The target was a PAS domain-containing protein from Fodinicurvata, possibly a single domain of it: MTNQDSGLSLRHPQLKSLYREWVKLCGEGTFPMAADLDPRDLRPWLDHLVVIRITADGRFVYGYYNPNYAEIFDGDRVGQSLESLPEEQRRLLEAEYRQVQQERLPTSRIYTALFYGEEQSWERLVLPFFTPKGRVEKMLVGAYRLNQ

The starting design was a 76-residue minibinder: MYELIVEVELDGKKITFILRLPKDMEPDEVDFTTSRFRFLVQILKFRNDQGEITAEEAIEKLERFAKKNGVELEVR

The site centred on a largely hydrophobic target surface formed by Y19, W22, V23, C26, F31 and L105, bordered by a loop carrying E28 and G29. The binder laid its first helix across it, while K61 and R64 on its second helix formed salt bridges with target E28. All structures and outcomes here were predicted computationally, and none was tested experimentally. Each mutant was made from, and compared with, the best binder design so far, called the incumbent.

Mutant 1, R to M at position 36 and Q to G at position 42, was a poorer predicted binder. On the binder's first helix, R36 had hydrogen-bonded to the backbone of target G29 and rested on target F31, while Q42 had met target L105. The mutant could not be placed reliably. Glycine may have destabilised the helix, but the two effects were not separated.

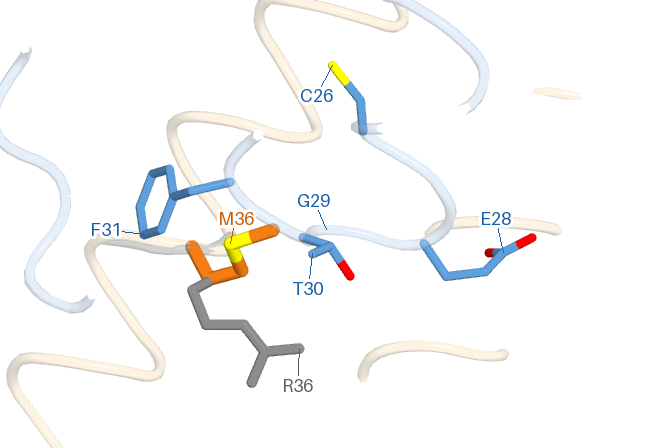
R to M at position 36, overlaid on the incumbent's pose near target G29 and F31, with the old side chain gray, the new one orange and target residues blue. In every panel, a dashed line is a polar contact in that particular model; some don't hold up in repeat predictions, and the text doesn't count them.

Mutant 2 combined E to H at position 9 with R to V at position 47 and ranked worse. Binder E9, on the first strand, had only grazed target M1, whereas R47 had lain against target V23. Valine's short reach and low helix propensity might have mattered, though no dependable pose was available to show it.

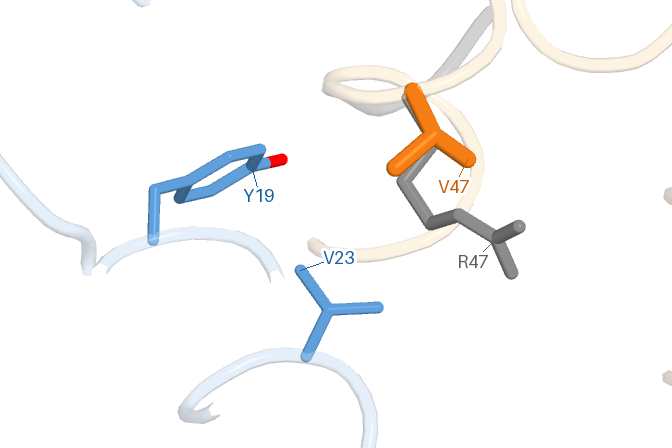
R to V at position 47, overlaid on the incumbent's pose beside target Y19 and V23.

In mutant 3, K to S at position 45 and F to K at position 65 were together predicted to be neutral. Neither position held a firm target contact before or after. The binder shifted, gaining a salt bridge from its D31 to target R104 and losing that from its R64 to target E28, possibly an even trade.

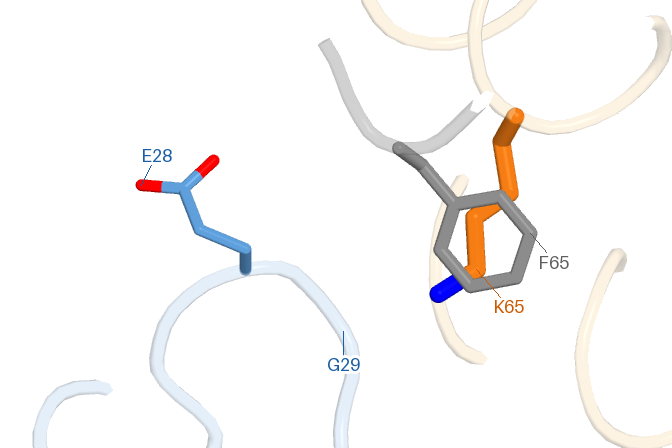
F to K at position 65, with target E28 and G29.

Mutant 4 paired R to M at position 36 with Q to L at position 50 and was predicted to weaken binding. Its placement was uncertain. Both original side chains had hydrogen-bonded to the target backbone, at G29 and L8 respectively, and neither nonpolar replacement could donate such a bond.

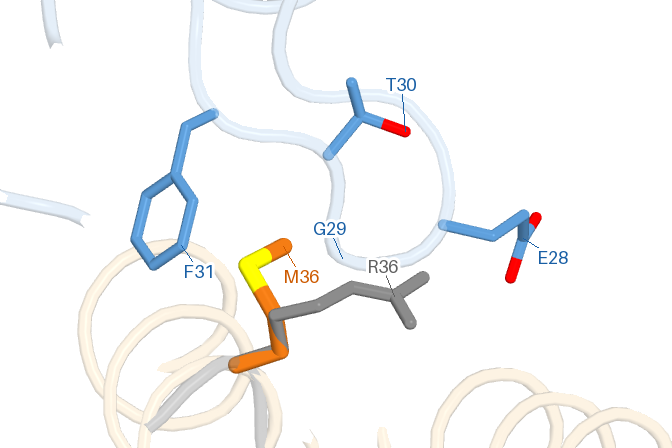
R to M at position 36, superimposed on the incumbent's pose alongside target residues E28 to F31.

Mutant 5, L to H at position 40 and R to K at position 47, ranked far worse. Binder L40 had covered target E28 and G29, and R47 had touched target V23. A more polar histidine may have suited the loop's face poorly, but no reliable pose emerged and the lysine could also have contributed.

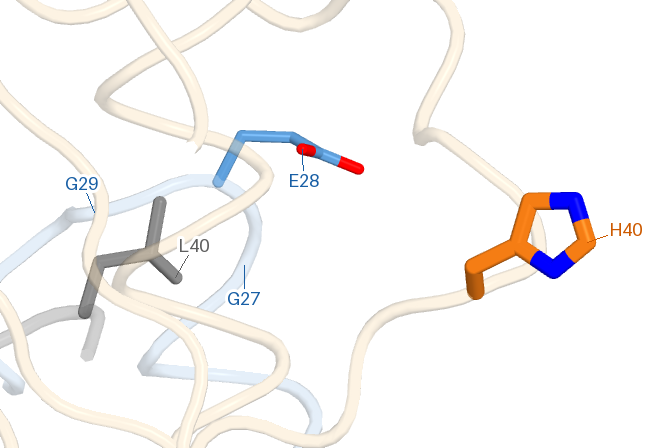
L to H at position 40, overlaid on the incumbent's pose near target G27, E28 and G29.

Mutant 6, F to M at position 46 and R to K at position 64, ranked about level with the incumbent. Binder F46 had contacted target L8, Y19 and P106; methionine kept Y19 and reached target V23. Binder K64 did not retain the salt bridge to target E28, suggesting that this bridge and the ring at position 46 were both dispensable.

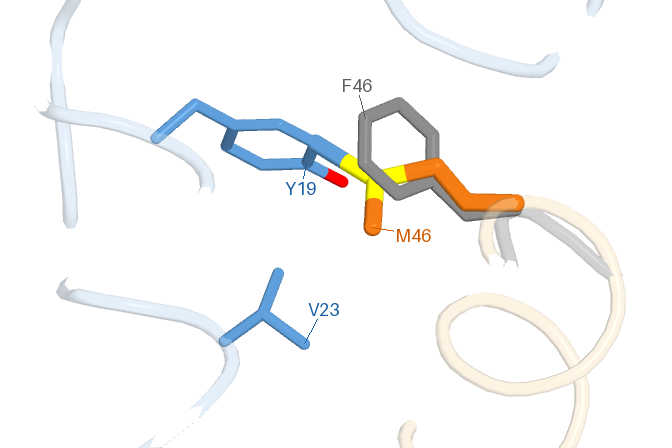
F to M at position 46 near target Y19 and V23, with the old binder laid onto the new pose.

In mutant 7, R to T at position 36 and F to T at position 39 were predicted to be strongly deleterious. Binder F39 had nestled among target W22, C26, F31, P32 and F130. The mutant had no trustworthy pose, but small, polar threonines probably could neither fill that pocket nor reproduce the arginine's bond to target G29.

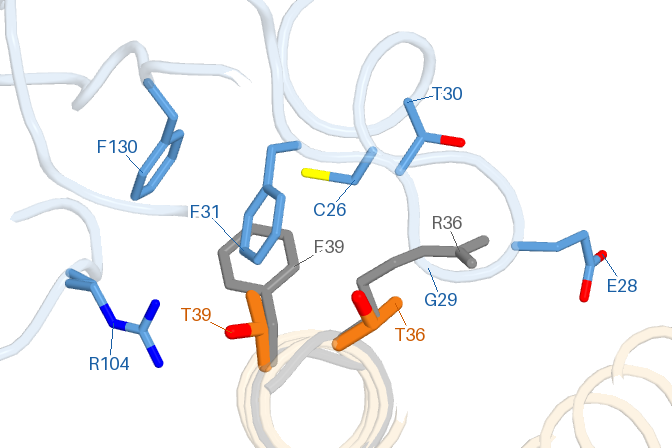
R to T at position 36 and F to T at position 39, overlaid on the incumbent's pose near target C26, G29, F31 and F130.

Mutant 8, F to W at position 39 and Q to V at position 42, was a much poorer predicted binder and could not be positioned with confidence. Tryptophan may have been too bulky for the pocket by target W22 and F31, although the valine, replacing a contact with target L105, was not tested alone.

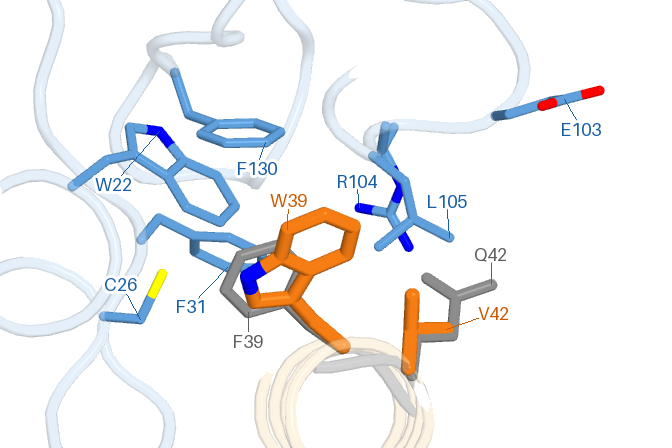
F to W at position 39 and Q to V at position 42, overlaid on the incumbent's pose among target W22, F31, L105 and F130.

Mutant 9 carried E to L at position 9 and R to Y at position 36, leaving predicted binding essentially unchanged. Binder L9 made no stable contact. Binder Y36 preserved the hydrogen bond to target G29 and the packing on target F31, so a ring bearing a donor apparently could replace arginine. The pose shifted, exchanging salt bridges as in mutant 3.

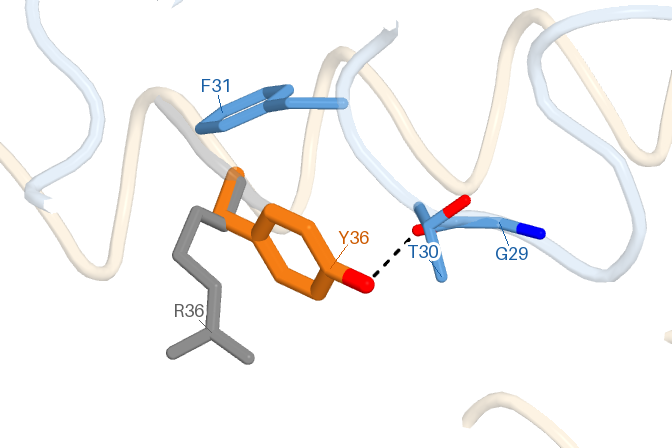
R to Y at position 36 near target G29, T30 and F31, with the old binder laid onto the new pose.

Mutant 10, F to Y at position 39 and D to E at position 49, was inferior by the score. Binder D49 had only brushed target Q4 and S6, so the cost of burying a hydroxyl in the hydrophobic pocket seemed the likelier cause. The pose was too uncertain to confirm this.

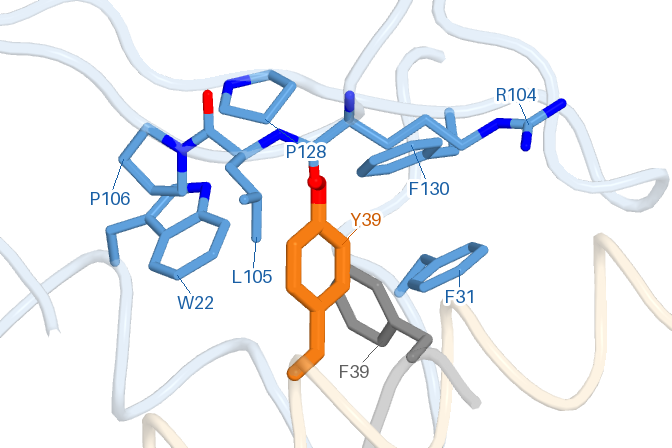
F to Y at position 39, with target W22, F31, L105 and F130.

In mutant 11, R to K at position 36 and F to H at position 46 were predicted to be neutral. Binder K36 kept target F31 but lost the backbone hydrogen bond, and H46 lay against target Y19 and V23. In the shifted pose, binder D31 paired with target R104 and binder Q42 hydrogen-bonded to target Y19, perhaps offsetting the losses.

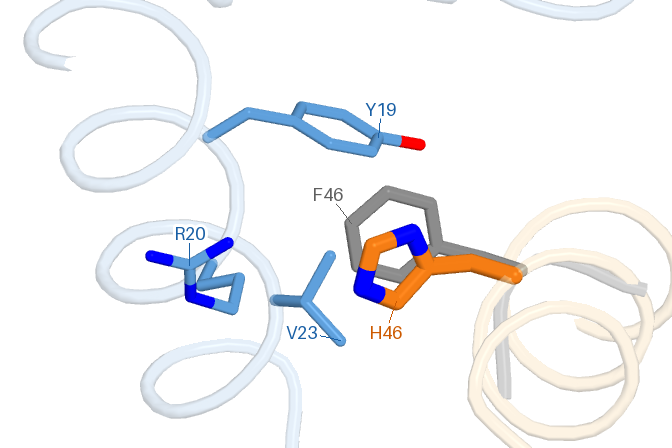
F to H at position 46 near target Y19, R20 and V23, with the old binder laid onto the new pose.

Mutant 12, Q to V at position 42 and I to V at position 43, ranked about the same as the starting design, which remained the incumbent. Binder V42 only skimmed target L105, and V43 kept target C26 but lost W22. New contacts in a shifted pose, including binder E7 with target N3, may have compensated.

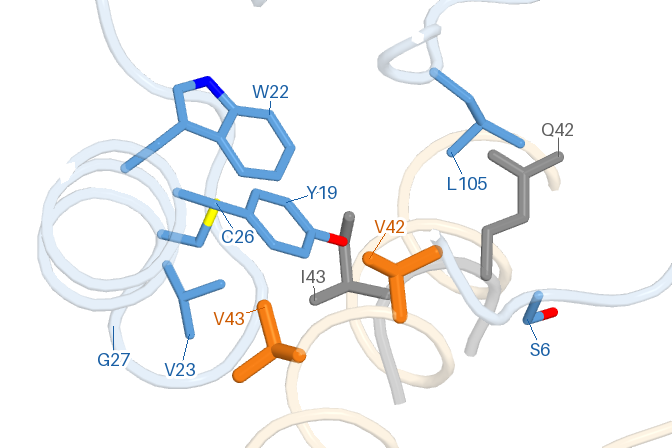
Q to V at position 42 and I to V at position 43, with target Y19, W22, C26 and L105.

Mutant 13, S to A at position 35 and L to F at position 40, was a far better predicted binder and became the incumbent. Binder A35 packed against target R104, which serine had scarcely reached, and F40 took over the contact with target E28 and G29. The pose shifted, adding the salt bridge from binder D31 to target R104 and bringing binder F46 against target R20 and V23. Alanine plausibly steadied the helix, and a flat ring may have fitted the exposed backbone at the glycine, but neither mutation could be credited alone.

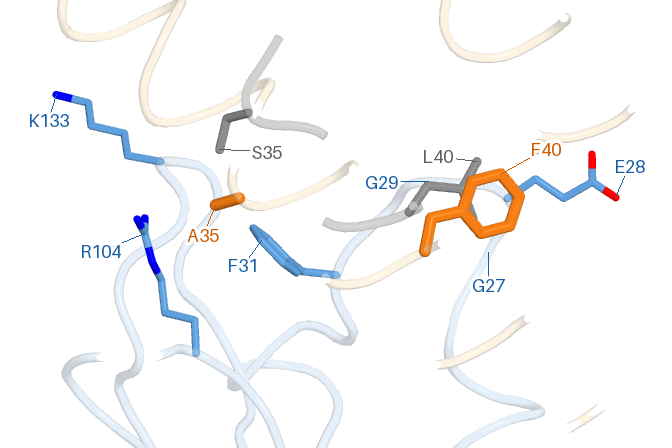
S to A at position 35 and L to F at position 40, with target E28, G29, F31 and R104.

Mutant 14 added F to M at position 39 and E to D at position 52, and was predicted to strengthen binding greatly. Binder M39 retained target W22, C26 and F31, while exchanging target P32, L105 and F130 for G29 and T30. Its flexible chain may have followed the loop better than a rigid ring. In a binder loop, D52 formed a salt bridge with target R20, which glutamate had hardly touched. Either change could have driven the gain, and both were carried forward in the new incumbent.

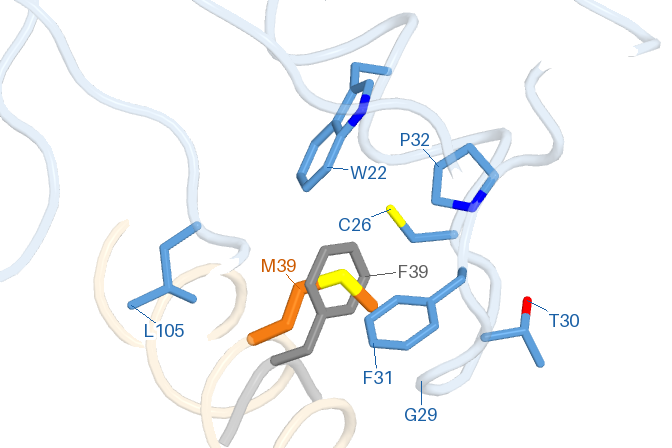
F to M at position 39, with target W22, C26, G29, T30 and F31.

Mutant 15, R to K at position 36 and I to F at position 43, ranked far worse. Binder K36 lost the hydrogen bond to target G29, F43 lost target W22, and M39 no longer met target G29. Because lysine had been tolerated in mutant 11, albeit in another background, crowding by phenylalanine was the more plausible explanation.

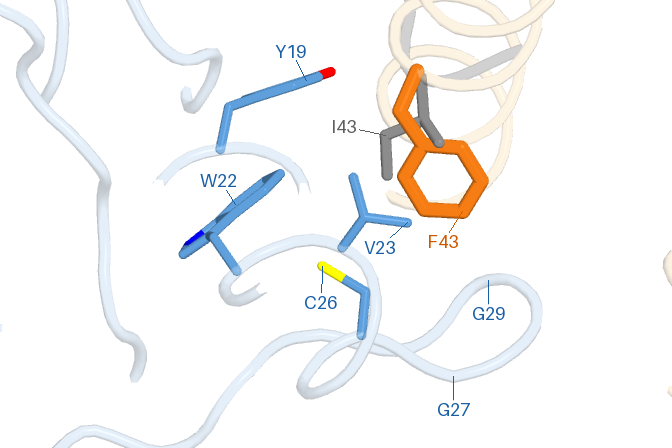
I to F at position 43, with target W22, V23 and C26.

In mutant 16, I to V at position 43 and F to E at position 46 were predicted to be deleterious. Binder V43 again lost target W22, while E46 gave up target L10 and set a charge against target Y19 and V23. Binder R36 also lost its hold on target G29. New polar contacts, including a salt bridge from binder R47 to target E28, apparently did not repay these costs.

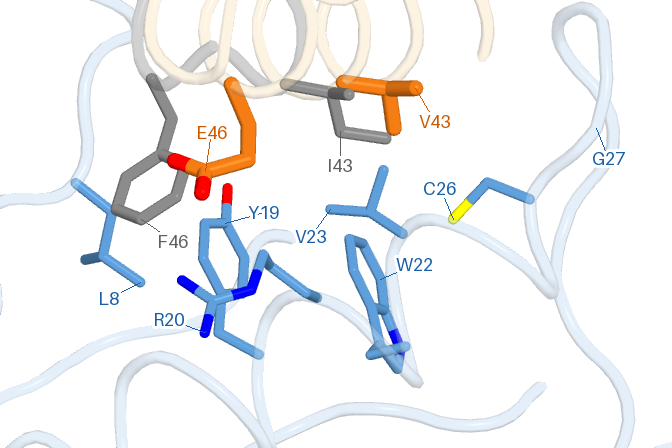
I to V at position 43 and F to E at position 46, with target Y19, W22, V23 and C26.

Mutant 17, E to T at position 7 and F to Q at position 65, was a poorer predicted binder. Binder T7 made a backbone-to-backbone hydrogen bond with target N3. Binder Q65 replaced ring packing on target G29 with a hydrogen bond to its backbone, while binder R36 lost both its bond and its packing there. The glutamine may therefore have displaced the arginine.

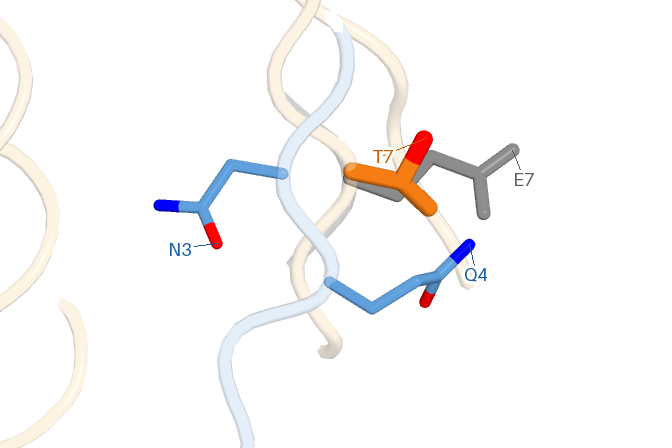
E to T at position 7, with target N3 and Q4.

The best design overall was mutant 14, which carried A35, M39, F40 and D52, had a confidently predicted interface and ranked far better than the start: MYELIVEVELDGKKITFILRLPKDMEPDEVDFTTARFRMFVQILKFRNDQGDITAEEAIEKLERFAKKNGVELEVR

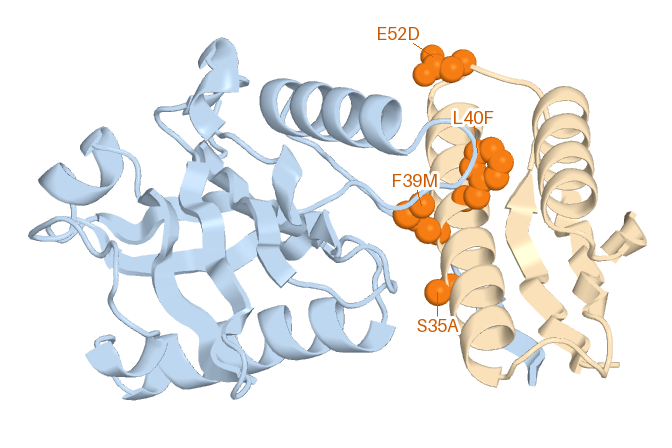
The final complex, with the target pale blue, the binder pale orange and side chains that differ from the start as orange spheres.

Overall, the predictions favored a binder helix with a closely fitted hydrophobic face: flexible M39 among target W22, C26 and F31, aromatic F40 over target E28 and G29, medium-sized I43 against target W22 and V23, and small A35 beside target R104. Position 46, on target Y19, accepted phenylalanine and, in the starting background, methionine or histidine. Around this core they favored a long hydrogen-bond donor at position 36 for the target G29 backbone, F65 against the same glycine, and salt bridges from binder D31, D52 and K61 to target R104, R20 and E28, respectively. They disfavored mutants carrying threonine, tyrosine or tryptophan at 39, histidine at 40, phenylalanine at 43, glutamate at 46, methionine at 36, glutamine at 65 or replacements for R47, although each of these was judged only alongside a second mutation.